Scientist: The target is acyl carrier protein from Streptomyces: MDATNRDVVSKAIGQYISENFLDGSDVSELAPDTPLVEWGVLSSMNTSLLLAYIQSDLGVAVPPTHLTARNFADLDAITDLVHTLATEAA

The starting nanobody, numbered sequentially along the chain, is: QVQLQESGGGLVQAGGSLRLSCAASGGTSRIRRMAWFRQAPGKAREFAAGIIVESGYTDYEDSVKGRFTISRDNAKNTMYLQMNSLKPEDTAVYYCAAGVRLRGRYMSEPSYYDYWGKGTQVTVSS

In silico complex, binder last:
Amino acid sequence: MDATNRDVVSKAIGQYISENFLDGSDVSELAPDTPLVEWGVLSSMNTSLLLAYIQSDLGVAVPPTHLTARNFADLDAITDLVHTLATEAA
Amino acid sequence: QVQLQESGGGLVQAGGSLRLSCAASGGTSRIRRMAWFRQAPGKAREFAAGIIVESGYTDYEDSVKGRFTISRDNAKNTMYLQMNSLKPEDTAVYYCAAGVRLRGRYMSEPSYYDYWGKGTQVTVSS
């Protein structure tokens, strides 16, 4: 999966969140600015599961220093973080 | 399809309390968010309170914060609005709303709710 393509990253992460945390398969259910942490979609457990997915399927290791509520606030924030890390590692 | 039925409305004196109920049926496992909206005579429908089903996160319109409490019994698929310290300004038809998607940044936007009840009248006399 090409983690240097932001649209690919956004779709992959959005689909993972929808399928695994929201009991849905329709990626359009999750808006890019929906407050994931504030609304409780991303608990500590769900964030850990998401990080494992990002590593295994997108090949991006998120350093512990980047595990902040701001970076995981919504799909756009997570996408920006992962895409930036992917392009820096390339 | 999801069907919503409000109950618990009525006439109450200022300073009194009421508890509204919204029973959900049909496809209720799809519900991700619920809210109470209200519409006073001659006014636009406005958000009163909302709840995210899975997490229990709640939000309130400023004028009801501290007086109203939204809650949900997941086993009964029923949402409640406990209304305390009622004022004549709270007089309105109260609508239950449910959404099957988590989209947008605000719980208060009516377009994010897919299903609506027929409403229950709350009248607060002075």

Colleague: All structures and binding effects here come from computed models of the complex, not from measurements.

Scientist: The first trial is G104D, in the binder's CDR3, where the glycine backbone hydrogen-bonds to target T34. Is predicted binding lost?

Colleague: Yes, it declines, and the model finds no reliable pose. Aspartate adds bulk and a negative charge near target D33, either of which could interfere. The starting design remains the reference.

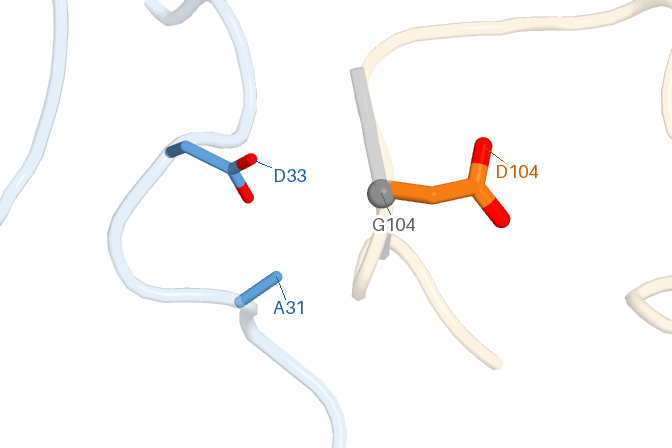
G104D near target A31 and D33, with the old side chain in gray, the new one in orange and target residues in blue. The close-ups each come from a single predicted structure, whose polar contacts are dashed; the description keeps to bonds found in a majority of the models.

Scientist: Y106G removes a CDR3 ring that only grazes target W39. Keep or toss?

Colleague: Either, as predicted binding is unaffected, so the reference stands. Glycine also grazes W39, and binder R105 gains a salt bridge to target D33. The ring apparently contributes little.

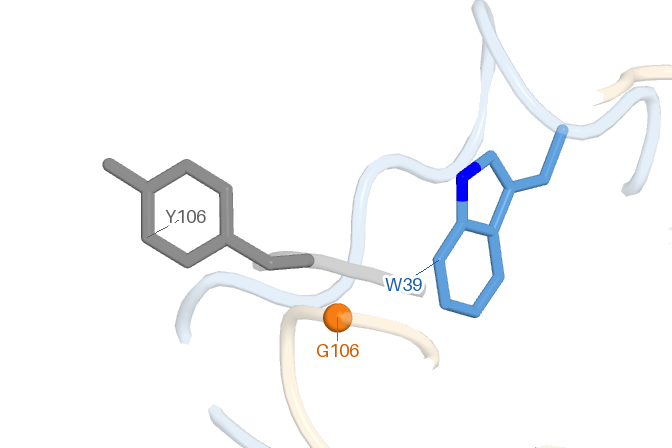
Y106G beside target W39.

Scientist: Next is Y57G/G104Q. In CDR2, Y57 hydrogen-bonds to target E38 and rests against E38 and W39, while G104 bonds to target T34. Is the pair likely to hurt?

Colleague: Yes, it likely hurts, leaving no trustworthy pose. Lost ring packing or crowding at 104 could be responsible, and this trial can't separate them.

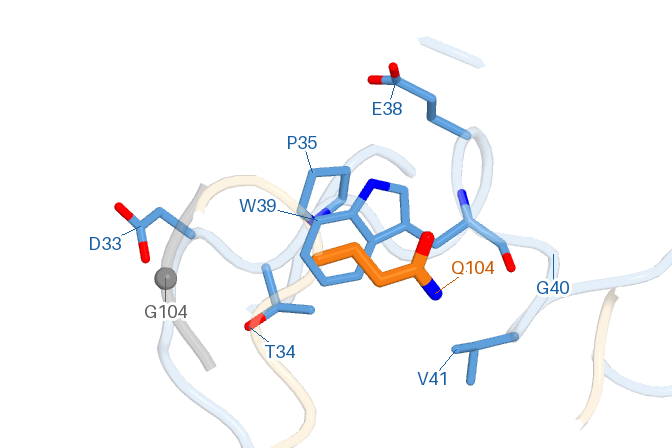
G104Q laid onto the earlier design's pose, with target D33, T34, P35 and E38 through V41.

Scientist: Describe the change in predicted affinity from G104Y alone, replacing that same T34-bonded glycine.

Colleague: It falls, again without a dependable pose. Tyrosine is uncharged, so size or lost backbone flexibility seems a better general explanation here than charge.

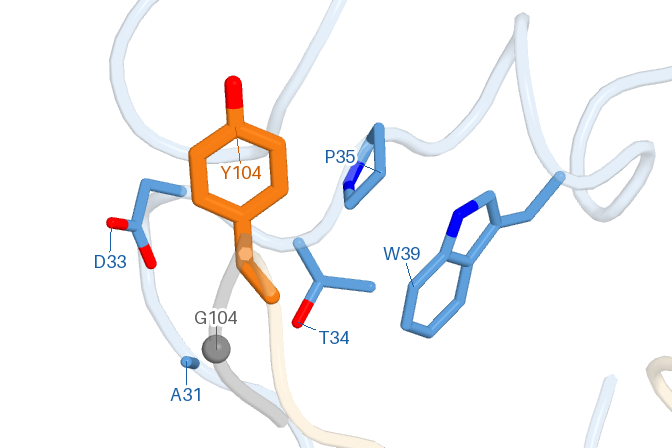
G104Y with target A31, D33, T34, P35 and W39.

Scientist: In CDR2, E54 brushes target F21 and L22, and in CDR3, V100 brushes target E29. Is binding lost with E54I/V100L?

Colleague: No, it's predicted to gain greatly, and this becomes the reference. I54 packs against target V41, while L100 makes no lasting contact. Replacing a carboxylate beside a hydrophobic patch, on an acidic target, plausibly helps, but neither mutation is tested alone.

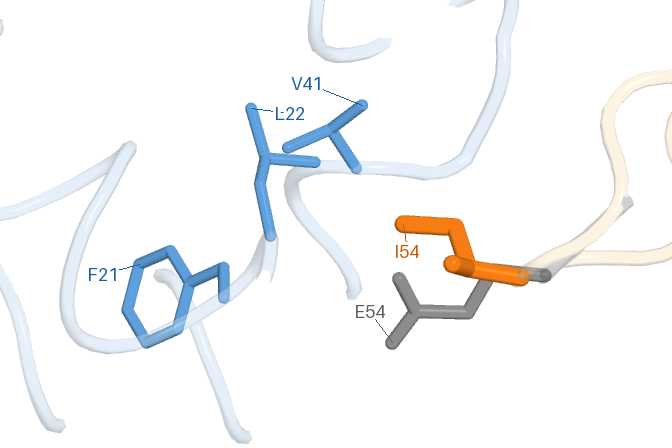
E54I with target F21, L22 and V41.

Scientist: S55 in CDR2 hydrogen-bonds to the backbone of target W39 and lies against G40. Keep or toss S55T?

Colleague: Either; predicted binding is about the same, so serine stays. Threonine keeps the bond and adds packing on target W39 and V41. Meanwhile binder I54 leaves V41 and binder L102 leaves W39, among other shifts, so gains and losses may cancel.

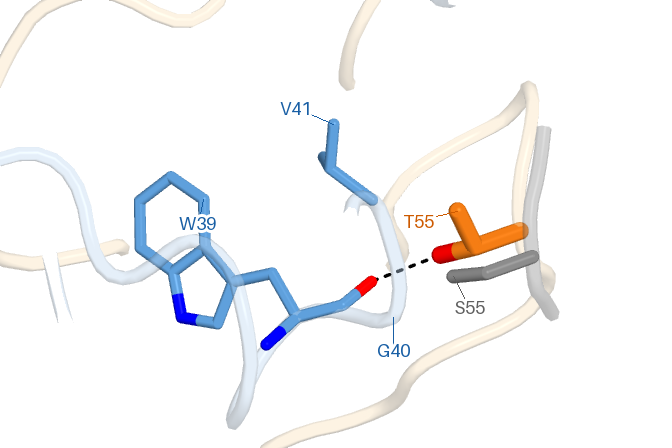
S55T with target W39, G40 and V41.

Scientist: Y57F removes the hydroxyl from the ring that bonds to target E38 and packs on E38 and W39. Should that hurt?

Colleague: No, the interaction probably stays the same, and the reference is unchanged. Phenylalanine loses the hydrogen bond but retains the packing, suggesting the ring matters more than its hydroxyl.

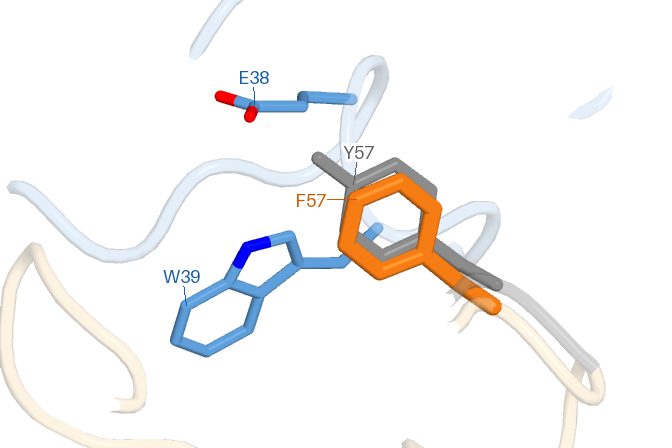
Y57F with target E38 and W39.

Scientist: L102 in CDR3 nestles against target L22 and W39. What happens to predicted affinity with L102F?

Colleague: It falls. Phenylalanine keeps L22 and makes a backbone hydrogen bond with target E29, but loses W39, and binder I54 slips off target V41. The larger, flat ring seems to fit less well than branched leucine.

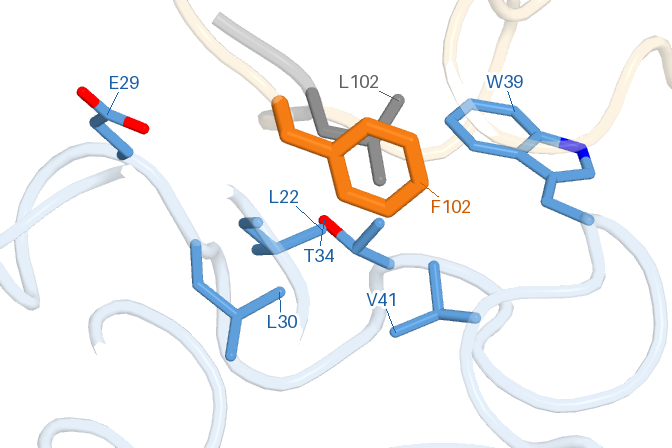
L102F with target L22, E29, L30, T34, W39 and V41.

Scientist: Now G104R/R105N. G104 bonds to target T34, and in this reference its neighbor R105 packs and forms a salt bridge with target D33. Is binding lost?

Colleague: Yes, predicted binding declines steeply, with no credible pose. An arginine one position earlier evidently doesn't substitute. Crowding at 104 and the missing salt bridge are both possible causes.

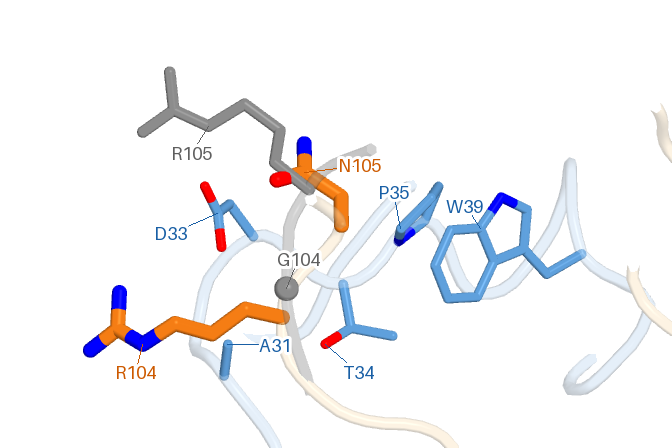
G104R/R105N with target A31, D33, T34, P35 and W39.

Scientist: Binder R33, in CDR1, leans on target W39, and Y57 contacts target E38 and W39. Keep or toss R33E/Y57H?

Colleague: Either, since predicted binding barely moves; we stay with the reference. Binder E33 only skims W39. H57 preserves the ring packing and bonds to the E38 backbone, while binder L102 picks up contacts with target A31 and T34. The positive charge at binder position 33 looks dispensable, at least in this pairing.

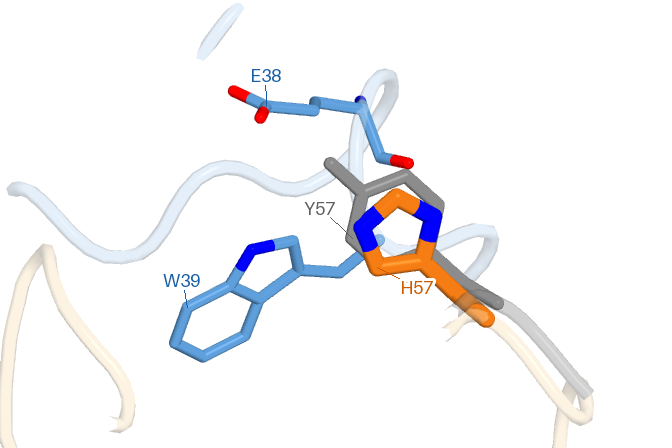
Y57H with target E38 and W39.

Scientist: I54 packs on target V41, and G104 has its backbone bond to target T34. Is I54L/G104A likely to hurt?

Colleague: No, the interaction probably holds, though the reference stays. Both new residues touch the target only lightly, and the T34 bond disappears. Binder Y57 also loses its bond to target E38, while R101 and L102 gain packing on target E29. Position 104 appears to tolerate a methyl group, so smallness may matter more than that particular bond.

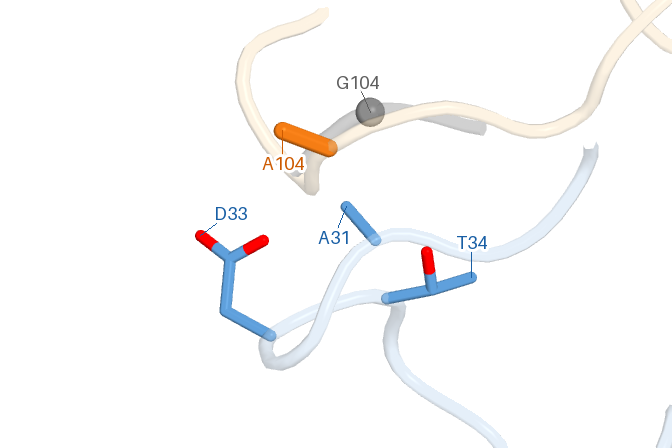
G104A with target A31, D33 and T34.

Scientist: I52 in CDR2 packs on target W39, and R105 pairs with target D33. Describe the predicted affinity change for I52T/R105F.

Colleague: It falls sharply, and no convincing pose emerges. The pair makes a hydrophobic contact more polar and removes a salt bridge, so either mutation could be responsible.

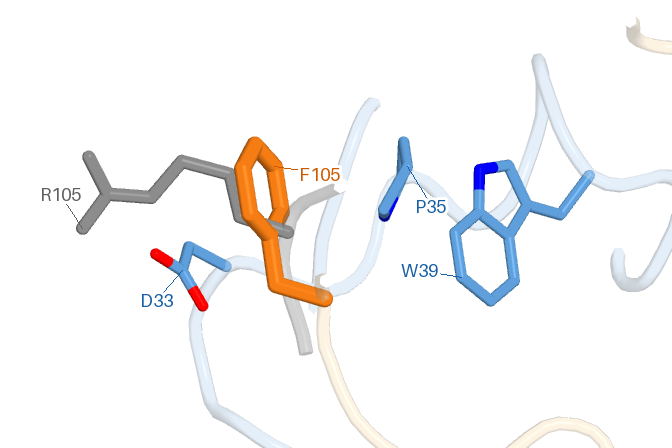
R105F with target D33, P35 and W39.

Scientist: R103 in CDR3 shares a backbone-to-backbone hydrogen bond with target E29. Is binding lost with R103K?

Colleague: No, it's preserved in the prediction, with no change of reference. Lysine lies against target A31 and the E29 bond is gone. Arginine's particular side chain doesn't seem essential.

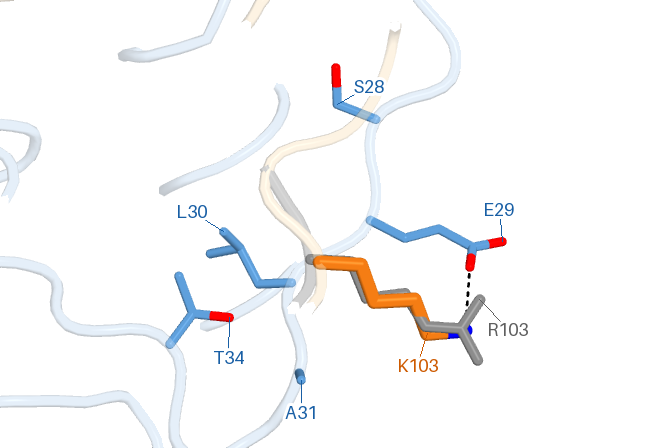
R103K with target S28, E29, L30, A31 and T34.

Scientist: S55 bonds to the target's W39 backbone and touches G40, while Y57 bonds to E38 and packs on E38 and W39. Keep or toss S55R/Y57K?

Colleague: Toss; predicted binding worsens. R55 still touches G40 and K57 still packs on E38 and W39, but neither keeps its hydrogen bond, and binder I54 loses target V41. No salt bridge forms with E38, so positive charge alone appears a poor replacement for a close fit.

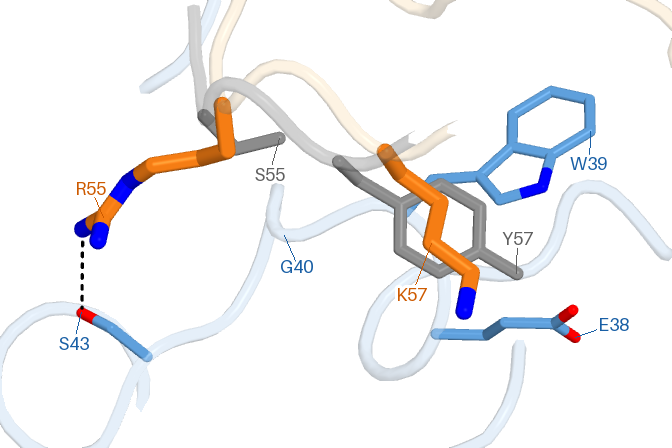
S55R/Y57K with target E38, W39, G40 and S43.

Scientist: Would I52S by itself, replacing the isoleucine against target W39, be expected to hurt?

Colleague: Yes, severely, and the model can't settle on a pose. Small, polar serine probably can't cover the tryptophan ring. This single mutation points to I52 as an anchor.

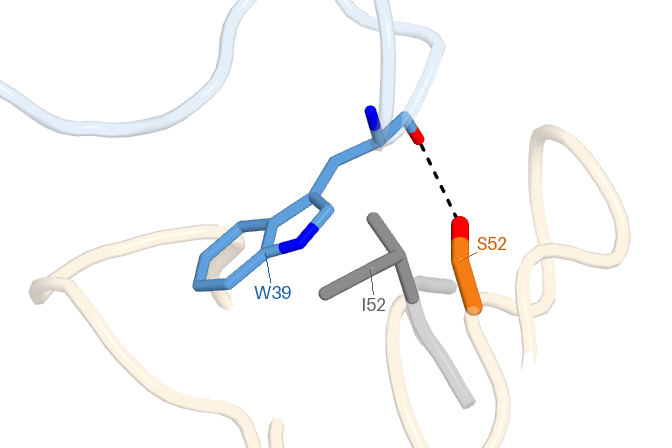
I52S beside target W39.

Scientist: And how does predicted affinity change with R105W alone, at the arginine paired with target D33?

Colleague: It drops steeply, with no reliable pose. Tryptophan offers packing surface but no charge. Asparagine, phenylalanine and tryptophan at 105 all accompany large predicted losses, which suggests the salt bridge matters, though only this trial isolates the position.

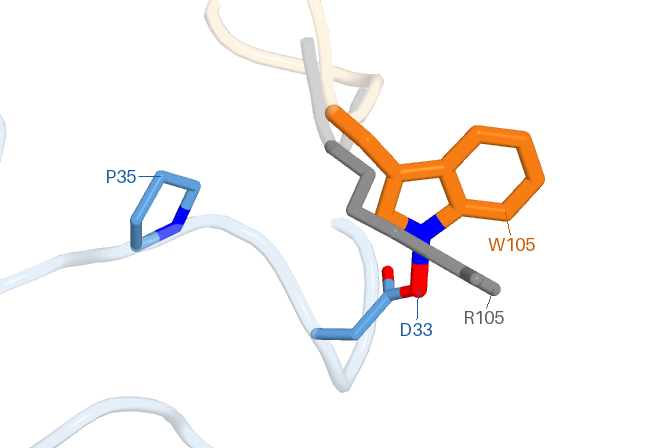
R105W with target D33 and P35.

Scientist: R103G removes the side chain from the residue whose backbone bonds to target E29. Is binding lost?

Colleague: No, it's predicted to improve, making this the new reference. G103 keeps the E29 bond and adds a backbone bond to target T34. Binder R32 and R101 now pack on E29, and L102 on T34. Some contacts go, including binder I54 with target V41 and binder S55 with target G40. Glycine's flexibility may let CDR3 settle more closely along the target loop.

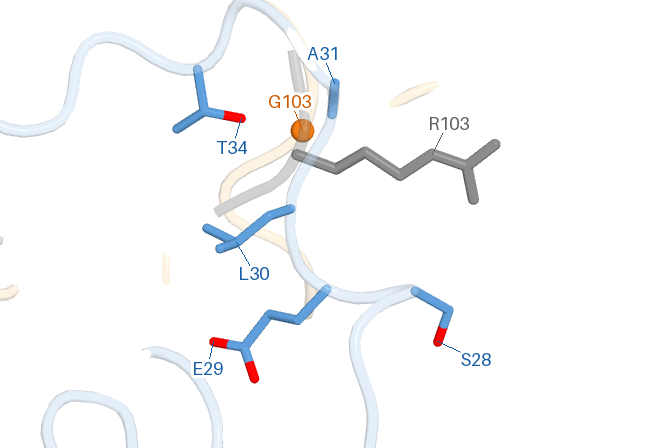
R103G with target S28, E29, L30, A31 and T34.

Scientist: In this reference, S55 has just its bond to the target's W39 backbone. Keep or toss S55T here?

Colleague: Keep; predicted binding improves, and this becomes the reference. T55 retains the bond and packs on target W39 and G40, while binder I54 gains target L22. The same mutation is neutral in the R103 background. With G103 in place, the extra methyl seems to supply packing that serine no longer provides.

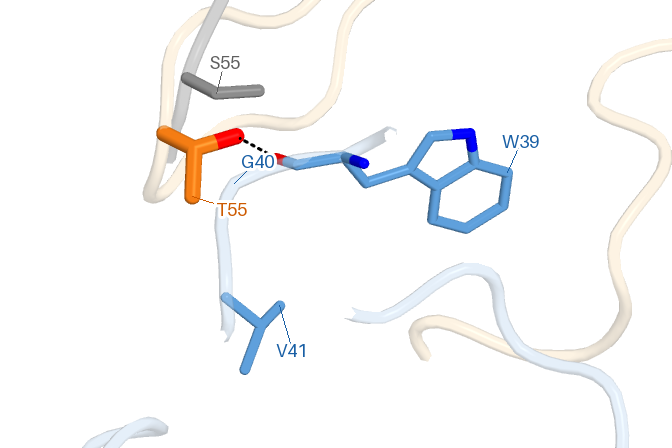
S55T with target W39, G40 and V41.

Scientist: Y57 still bonds to target E38 and packs on E38 and W39, while G104 now only skirts target A31, D33, T34, P35 and W39. Is Y57F/G104D likely to hurt?

Colleague: Yes, it likely hurts, although a pose survives. F57 keeps the packing without the bond, and D104 skirts the same residues, so the contacts don't explain much. The earlier single mutations make aspartate the likelier cause, but this background doesn't isolate it.

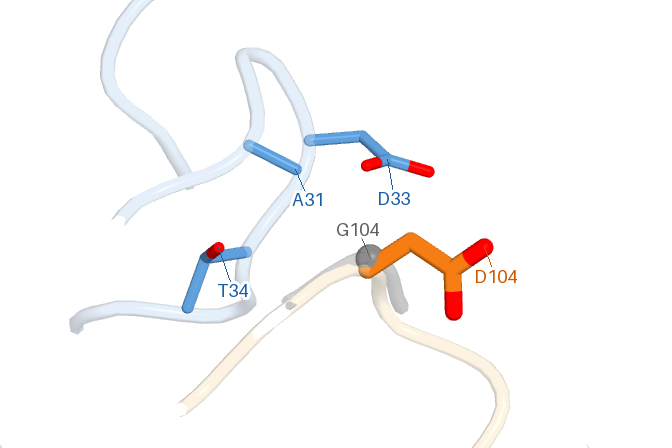
G104D with target A31, D33 and T34.

Scientist: Which design comes out best overall?

Colleague: The one carrying E54I/S55T/V100L/R103G. It has a confidently modelled interface and is predicted to bind far better than the start: QVQLQESGGGLVQAGGSLRLSCAASGGTSRIRRMAWFRQAPGKAREFAAGIIVITGYTDYEDSVKGRFTISRDNAKNTMYLQMNSLKPEDTAVYYCAAGLRLGGRYMSEPSYYDYWGKGTQVTVSS

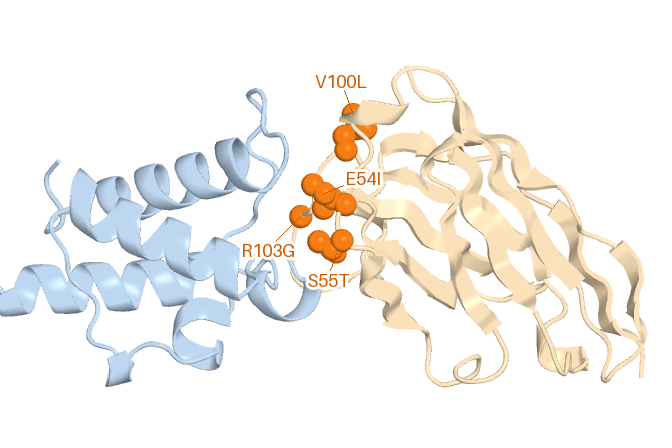
The whole final complex, with the target in pale blue, the binder in pale orange and side chains that differ from the start as orange spheres.

Scientist: So what does this target want from a binder?

Colleague: The predictions favor close packing around target W39, supplied by binder I52, T55, Y57, L102 and M107. Isoleucine suits 52 and leucine suits 102. Position 57 accepts tyrosine, phenylalanine or histidine, while 55 favors a small hydroxyl-bearing residue that reaches the W39 backbone. A hydrophobic residue at 54, beside target L22, also appears welcome.

They favor positive charge where it meets a specific partner: binder R105 forms salt bridges with target D33 and D74, and binder R32 with target E29, though R32 itself is untested. Within CDR3, glycine at 103 bonds through its backbone to target E29 and T34, and 104 should stay glycine or perhaps alanine.

The models argue against small polar residues at 52, phenylalanine at 102, anything larger than alanine at 104, uncharged replacements for R105, and long basic side chains at 55 and 57 together.